Mutating a nanobody against a Bacillaceae DUF2513 protein

The target, a DUF2513 domain-containing protein from Bacillaceae: MPKLRVTLFHEILEQLEADQLQGTKAREYRCAVGTCTPYDVVHHAEVLLQEGFISGVVTNSKDYRDVFVDDILVKGHELLALMGNQRILAGAKQLLGETYEKATPGILLDALNLAMKQHKSIQEELAV

The starting nanobody (VHH): EVQLVESGGGLVQAGGSLRLSCVASGITVSNSVLAWYRQPPGNERDWVATILRDVTIYADSVKGRFTVSRDNAKNTLYLQMNSLEPEDTATYYCWDFMTDIWGQGTLVTVSS

Modelled complex:
Amino acid sequence: MPKLRVTLFHEILEQLEADQLQGTKAREYRCAVGTCTPYDVVHHAEVLLQEGFISGVVTNSKDYRDVFVDDILVKGHELLALMGNQRILAGAKQLLGETYEKATPGILLDALNLAMKQHKSIQEELAV
Amino acid sequence: EVQLVESGGGLVQAGGSLRLSCVASGITVSNSVLAWYRQPPGNERDWVATILRDVTIYADSVKGRFTVSRDNAKNTLYLQMNSLEPEDTATYYCWDFMTDIWGQGTLVTVSS
Repeated sequence: MPKLRVTLFHEILEQLEADQLQGTKAREYRCAVGTCTPYDVVHHAEVLLQEGFISGVVTNSKDYRDVFVDDILVKGHELLALMGNQRILAGAKQLLGETYEKATPGILLDALNLAMKQHKSIQEELAV
Repeated sequence: EVQLVESGGGLVQAGGSLRLSCVASGITVSNSVLAWYRQPPGNERDWVATILRDVTIYADSVKGRFTVSRDNAKNTLYLQMNSLEPEDTATYYCWDFMTDIWGQGTLVTVSS
């Protein structure tokens, strides 16, 4: 199994939110930061699709597997929004420790939502 | 008031086992997001494991050797530590994420 990378999940979702990946094949994506193989991108896109962060279609040929990437979904937008808040992101990293960098999108979203709840609870206590 | 009390630390030979306890009050362990951290002598506090609802995640250095569990009847979080190495020597803390409350810690010393 190829290694999961939160940075690649994040980059794919960002490109879709900016309408720069919509309607493309995952194998054709070229990473903006660092390096990735077509196999890495296909694997990450498939995980995003299976977990409901993007829409698209898995395609198979006799020689390779691909994902036709359609669009980012609500969970993908939520993930990006929460990752953009540094306090929330820091809380999620604290929960996941060193495994943060290779977390699945679902686990990452769960951690971010817990960090968001903690943040709101602290803000409510300060407002009183 | 939330309180976490660790116990079970001590001196153990390399290859040995220990079980640490974190007894909670003011929170319910079954409903809480809790973690184990450790602080080796002269070093920063390092993450060991987190129990996130029905998922437990571990640092690579302890995966396969350490196991987190709970006893809901005793409102206690456990860390079972097997195949201990001298590098595991540290003060071990439990931590409640939502309240940001830490226990006092329990010292584990692994001798060769």

The site on the target comprises a helical stretch around Gln94, Leu95 and Leu96, the following loop from Gly97 to Lys102, and another helical stretch bearing Leu114, Lys117 and Gln118. In the starting binder, Val33 of CDR1 and Phe97 of CDR3 both lie against target Leu95 and Leu114, while binder Thr50 hydrogen-bonds to the Leu95 backbone. The binder's framework also takes part, with Trp47 covering the target loop and Asp60 forming a salt bridge to target Lys102.

Residues are numbered sequentially along each chain, without an antibody numbering scheme. Every structure and every statement about binding here comes from computation, not measurement. Each variant is built on and compared with the parent sequence, meaning the best design up to that point.

Val33Leu, in CDR1, sharply decreases predicted affinity. The valine rests against target Leu95 and Leu114, and with leucine the binder cannot be placed reliably. Since both side chains are hydrophobic, the likely problem is the extra length or different branching.

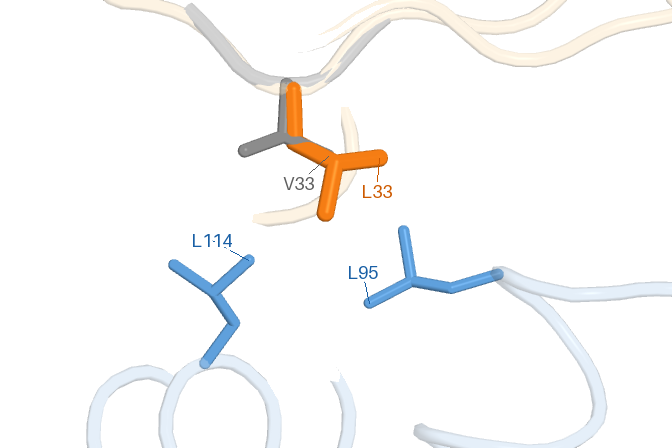
Binder Val33Leu, with the old side chain in gray, the new one in orange, and target Leu95 and Leu114 in blue. Dashes in these pictures mark polar contacts in a single prediction; the text counts only contacts that most of the models share.

Tyr58Phe, in CDR2, is predicted to be neutral. Either ring only grazes target Thr99, so the hydroxyl appears to contribute little. Binder Arg53 picks up a contact with target Asp110 without evident benefit, and the parent sequence keeps its tyrosine.

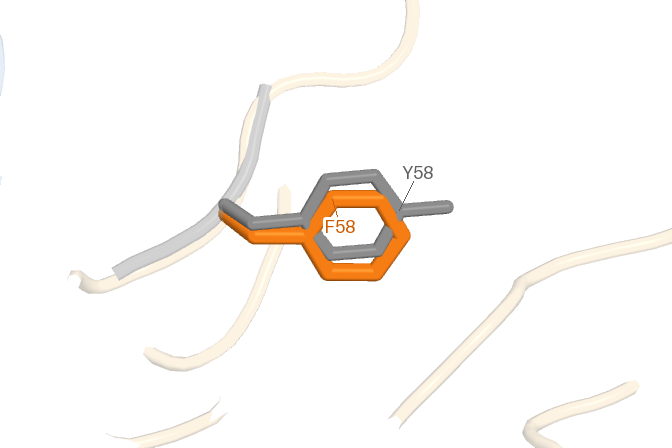
A close view of the binder mutation Tyr58Phe.

Phe97Leu, in CDR3, is expected to reduce affinity greatly. The phenylalanine spans both helical stretches, touching target Gly91 and Leu95 on one side and Leu114, Ala115 and Gln118 on the other, while its backbone hydrogen-bonds to Gln118. No dependable complex emerges with leucine, which suggests that a smaller hydrophobic group cannot stand in for the broad, flat ring.

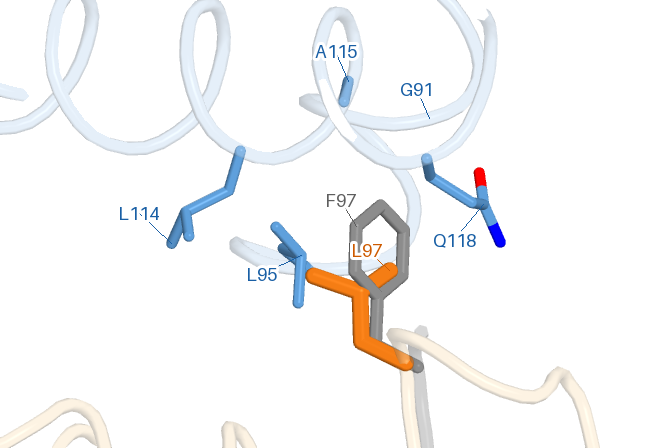
Binder Phe97Leu among target Gly91, Leu95, Leu114, Ala115 and Gln118.

Leu52Pro, in CDR2, is predicted to be strongly deleterious. The leucine contacts target Leu114, whereas the variant's binding geometry is uncertain. Proline has less reach, restricts the backbone and lacks an amide hydrogen, so it may disturb the loop as well as the contact.

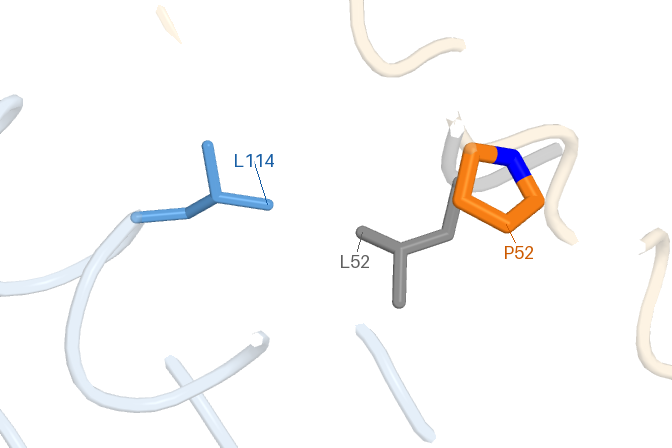
Binder Leu52Pro beside target Leu114.

With Leu52Ile + Met98Gln, predicted affinity decreases steeply. In the parent sequence, Leu52 meets target Leu114 and Met98 of CDR3 lies along target Lys117 and Gln118. The variant, which has no trustworthy placement, moves a branch closer to the backbone at one position and introduces a polar amide at the other. Either mutation could be responsible.

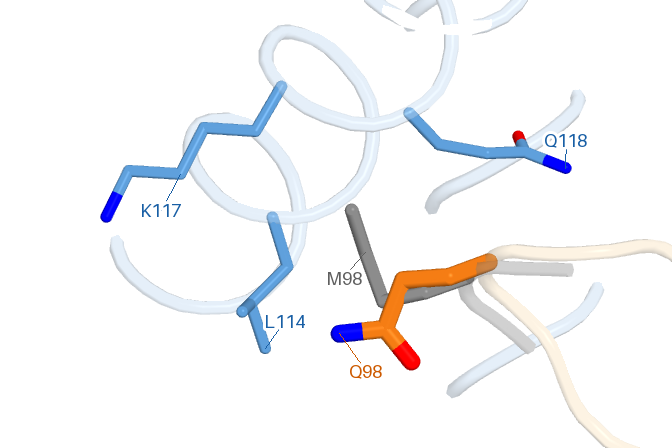
Binder Met98Gln with target Leu114, Lys117 and Gln118.

Met98Tyr is expected to reduce affinity by a wide margin. Methionine is slender and flexible, which probably lets it follow the carbon portions of target Lys117 and Gln118. A rigid ring may fit that surface poorly, although the modelled complex is too uncertain to show how.

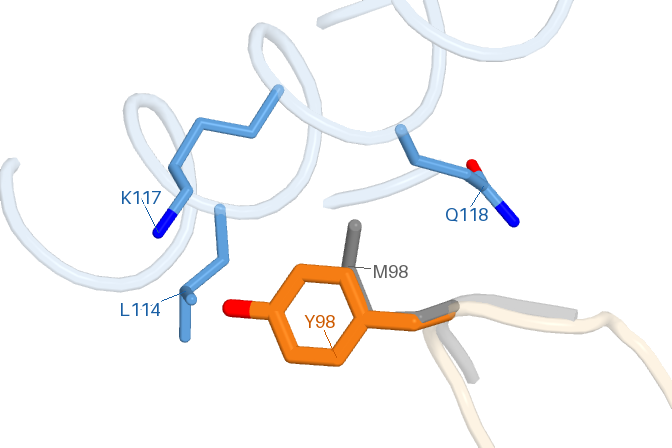
Binder Met98Tyr near target Leu114, Lys117 and Gln118.

Val55Tyr, in CDR2, increases predicted affinity. The valine makes no consistent contact, but tyrosine reaches target Ile107 and hydrogen-bonds to target Asp110. A ring tipped with a hydroxyl is a natural match for a hydrophobic residue next to a carboxylate, and this gain seems to outweigh a loosened contact between binder Leu52 and target Leu114. The variant becomes the parent sequence.

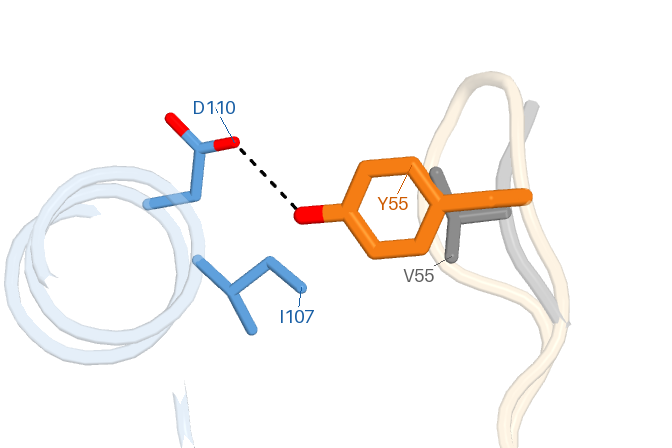
Binder Val55Tyr with target Ile107 and Asp110.

Phe97Asp is predicted to be highly deleterious. It removes the ring lying between target Leu95 and Leu114, and the binder no longer settles into a credible position. Burying a small carboxylate among these nonpolar groups would probably cost both packing and favorable contact with water.

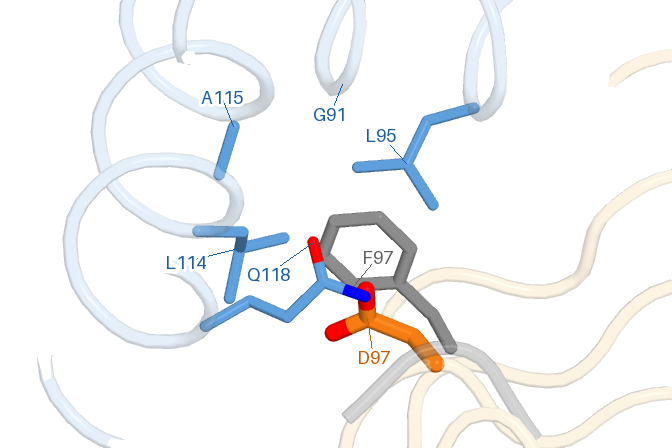
Binder Phe97Asp among target Gly91, Leu95, Leu114, Ala115 and Gln118.

For Tyr55Ile + Tyr58Gly, predicted affinity decreases. Isoleucine gives up the contact with target Ile107 and the hydrogen bond to Asp110, although binder Val33 and Leu52 regain contact with target Leu95 and Leu114, respectively. Binder position 58 still only brushes target Thr99. Losing the Tyr55 interactions is a plausible cause, but glycine could also make CDR2 less stable.

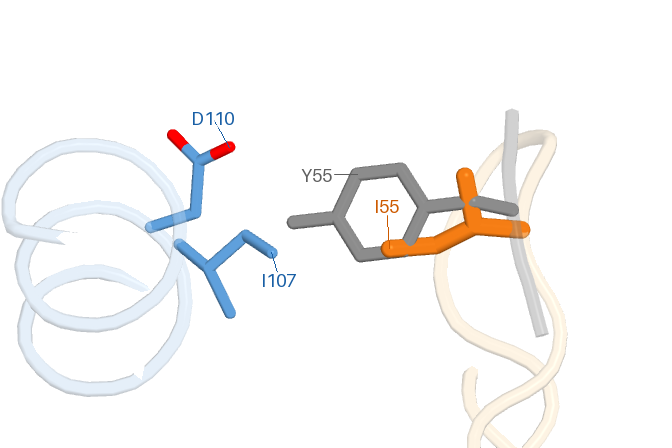
Binder Tyr55Ile with target Ile107 and Asp110.

Leu52Tyr + Tyr55Leu is expected to reduce affinity severely. Leu52 has only a light touch on target Leu96 and Leu114 in the parent sequence, while Tyr55 engages target Ile107 and Asp110. The variant yields no reliable arrangement. Leucine cannot supply the side-chain hydrogen bond, and the new tyrosine may bring a hydroxyl into nonpolar surroundings, but the two effects cannot be separated.

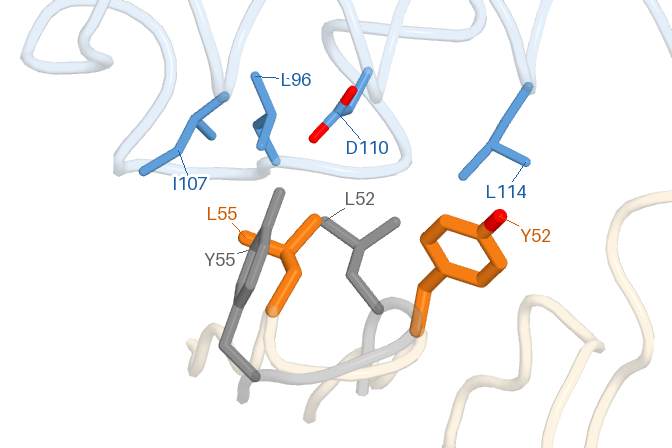
Binder Leu52Tyr + Tyr55Leu with target Leu96, Ile107, Asp110 and Leu114.

Tyr55Asp + Met98Pro brings a large decrease in predicted affinity. Aspartate would put a negative charge near target Asp110, where tyrosine offered a hydrogen bond. Proline would constrain CDR3 and remove the long side chain lying on target Lys117 and Gln118. Both are plausible liabilities, and the poorly defined complex does not distinguish them.

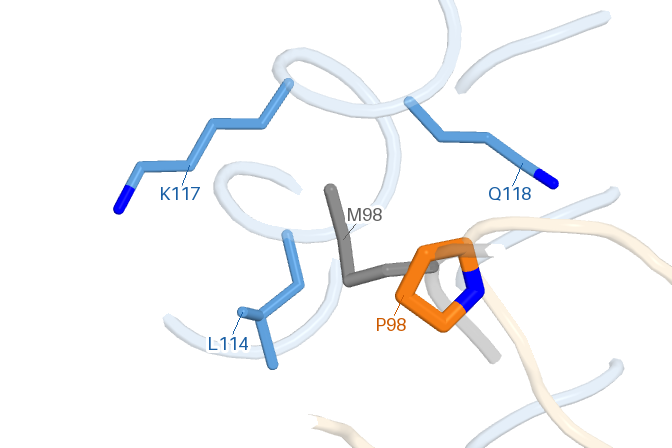
Binder Met98Pro near target Leu114, Lys117 and Gln118.

Ala59Val + Asp100Arg is predicted to be deleterious. Position 59 of CDR2 stays at the margin of target Glu98. In CDR3, Asp100 scarcely meets target Gln118, while its replacement comes close to target Arg87, where the positive charges may repel. Elsewhere, binder Asp60 loses its backbone hydrogen bond to target Glu98, and binder Ile57 trades target Leu96 for Thr99, so the cost may have several sources.

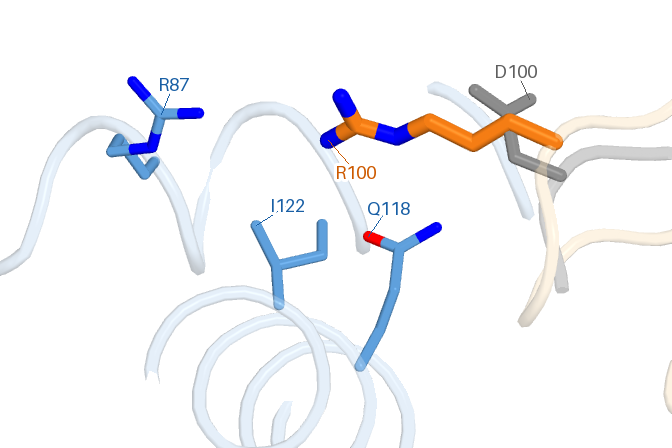
Binder Asp100Arg with target Arg87, Gln118 and Ile122.

Ile57Asp, in CDR2, is expected to reduce affinity substantially. Isoleucine makes a hydrophobic contact with target Leu96, and the aspartate variant cannot be positioned with any certainty. A charged group is presumably a poor partner for that leucine.

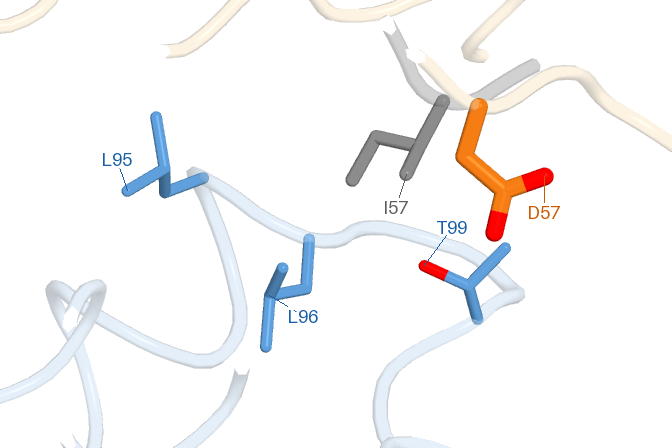
Binder Ile57Asp near target Leu95, Leu96 and Thr99.

With Phe97Asn, predicted affinity decreases sharply. The ring's contacts across the target helices give way to an unresolved interface. Asparagine is uncharged, so charge alone is unlikely to explain the earlier aspartate result. Loss of a large nonpolar surface fits both, and fits leucine too.

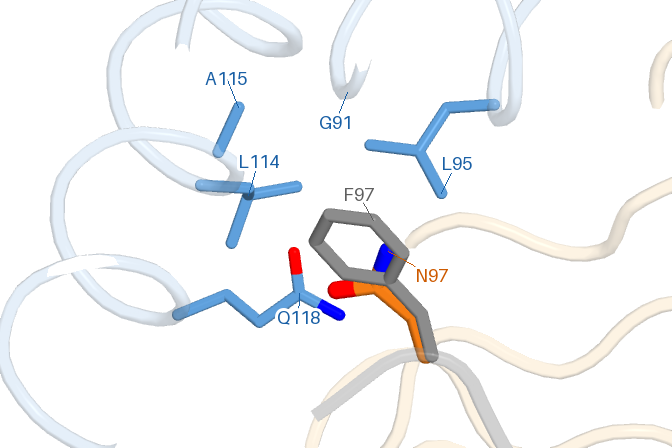
Binder Phe97Asn among target Gly91, Leu95, Leu114, Ala115 and Gln118.

Met98Asn is predicted to be strongly deleterious. No convincing bound structure results, and the short amide probably cannot reproduce methionine's packing along target Lys117 and Gln118. Taken with the tyrosine variant, this points to a preference for a long, flexible, nonpolar side chain.

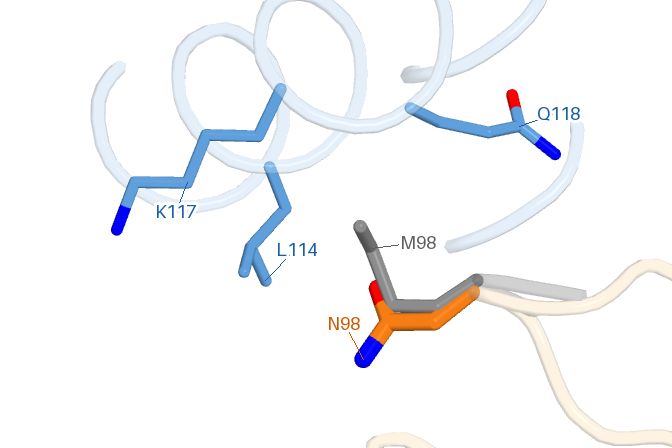
Binder Met98Asn near target Leu114, Lys117 and Gln118.

Leu52Phe + Arg53Phe, both in CDR2, is expected to enhance affinity. Where Leu52 only skimmed the surface, Phe52 sits against target Leu95, Leu96 and Leu114. Arg53 forms a salt bridge with target Asp110 in the parent sequence, and Phe53 replaces it with packing on Asp110 and Leu114. Binder Val33 and Tyr55 also gain packing on target Leu95 and Asp110, respectively, while framework Tyr37 loses its hydrogen bond to the backbone of target Gln94. Fuller coverage of the leucines appears to repay the lost polar interactions, though neither ring can be credited alone. Both mutations join Tyr55 in the parent sequence.

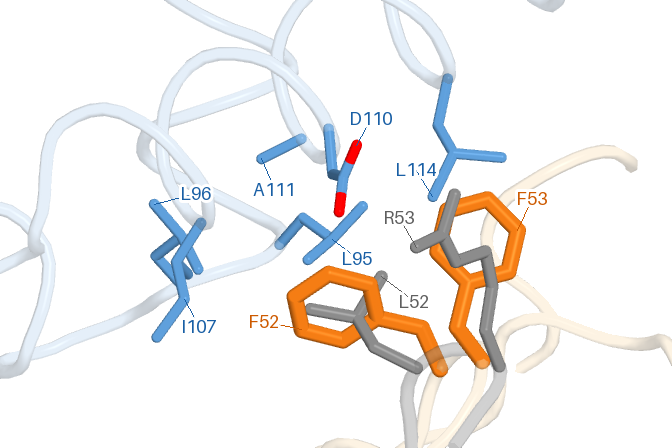
Binder Leu52Phe + Arg53Phe with target Leu95, Leu96, Ile107, Asp110, Ala111 and Leu114.

Trp95Gln + Phe97Met, both in CDR3, greatly decreases predicted affinity. Binder Trp95 rests on target Gln94, but glutamine finds no lasting partner, and Met97 keeps only target Leu95 from the phenylalanine's contacts. The binder shifts: its Trp47 leaves target Leu96 and Gly97 and meets Lys102, while its Phe52 reaches target Ile107 and Asp110. The CDR3 rings may therefore help set the binder's orientation, although their shares in this result are unknown.

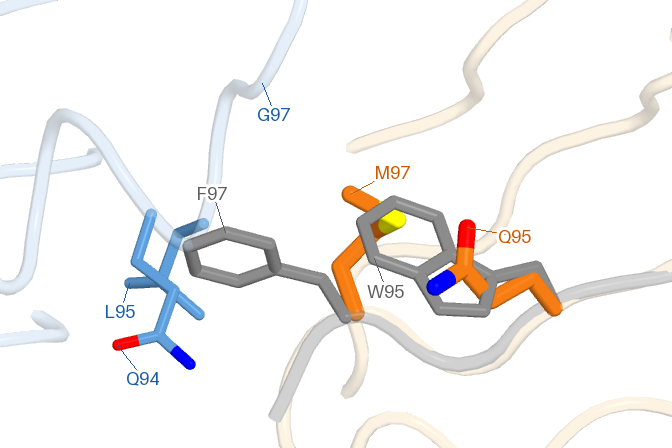
Binder Trp95Gln + Phe97Met with target Gln94, Leu95 and Gly97.

Phe97Gln is predicted to be severely deleterious. Glutamine reaches further than asparagine, yet it too leaves the binding geometry undetermined. Length apparently does not substitute for an aromatic face between target Leu95 and Leu114.

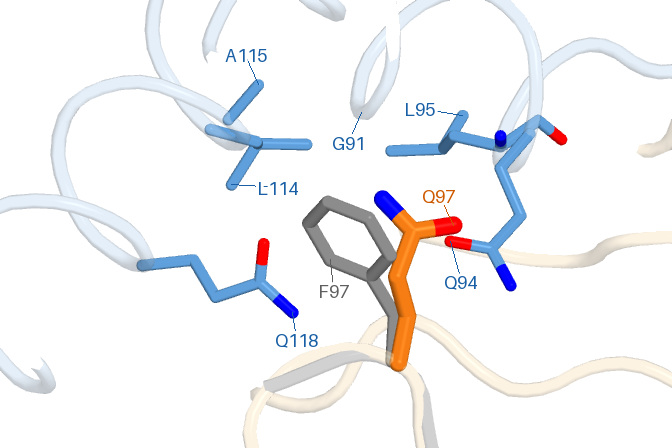
Binder Phe97Gln among target Gly91, Gln94, Leu95, Leu114, Ala115 and Gln118.

Val33Thr, in CDR1, is predicted to be beneficial. Threonine keeps the contact with target Leu95 and drops the one with Leu114, while binder Phe52 gains contact with target Asp110. Unlike leucine, threonine preserves valine's compact, branched shape, which may be why it fits. The contacts do not clearly explain why it does better. The mutation is carried forward.

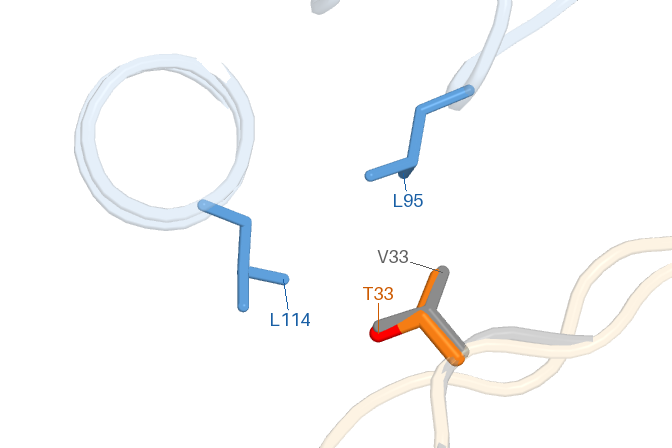
Binder Val33Thr beside target Leu95 and Leu114.

The best design overall carries Val33Thr + Leu52Phe + Arg53Phe + Val55Tyr. Its predicted affinity is far higher than that of the starting nanobody, and its interface is modelled with confidence.

Its sequence: EVQLVESGGGLVQAGGSLRLSCVASGITVSNSTLAWYRQPPGNERDWVATIFFDYTIYADSVKGRFTVSRDNAKNTLYLQMNSLEPEDTATYYCWDFMTDIWGQGTLVTVSS

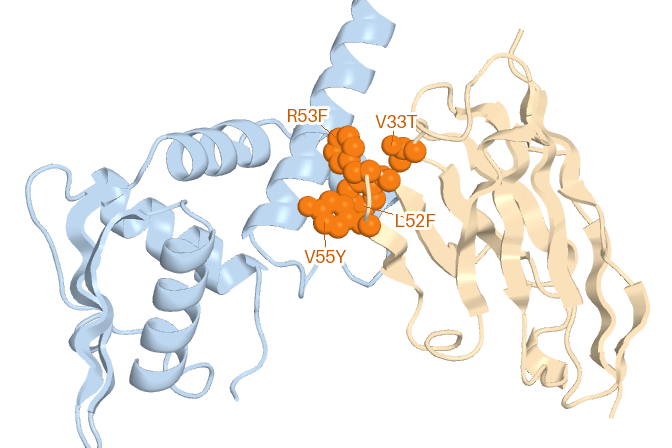
The whole final complex, with the target in pale blue, the binder in pale orange and the side chains that differ from the start as orange spheres.

Against this target, the predictions favor a binder that covers Leu95, Leu96 and Leu114 with aromatic and other nonpolar side chains. The clearest preference is for phenylalanine at binder position 97, bridging the helices. In CDR2, they favor phenylalanines at 52 and 53, tested only as a pair, a hydrophobic residue such as isoleucine at 57, and tyrosine at 55 to reach target Ile107 and hydrogen-bond to Asp110. Binder position 33 does best with compact threonine, and position 98 with flexible methionine along target Lys117 and Gln118. Binder Trp47, Thr50, Asp60 and Trp95 complete the modelled interface and are reasonable to keep, though none is mutated on its own.

The predictions disfavor smaller or polar replacements at binder position 97, leucine at 33, proline at 52, aspartate at 57, and either tyrosine or asparagine at 98. With less certainty, because the evidence comes from paired mutations, they also argue against placing a negative charge beside target Asp110 or a positive one beside target Arg87.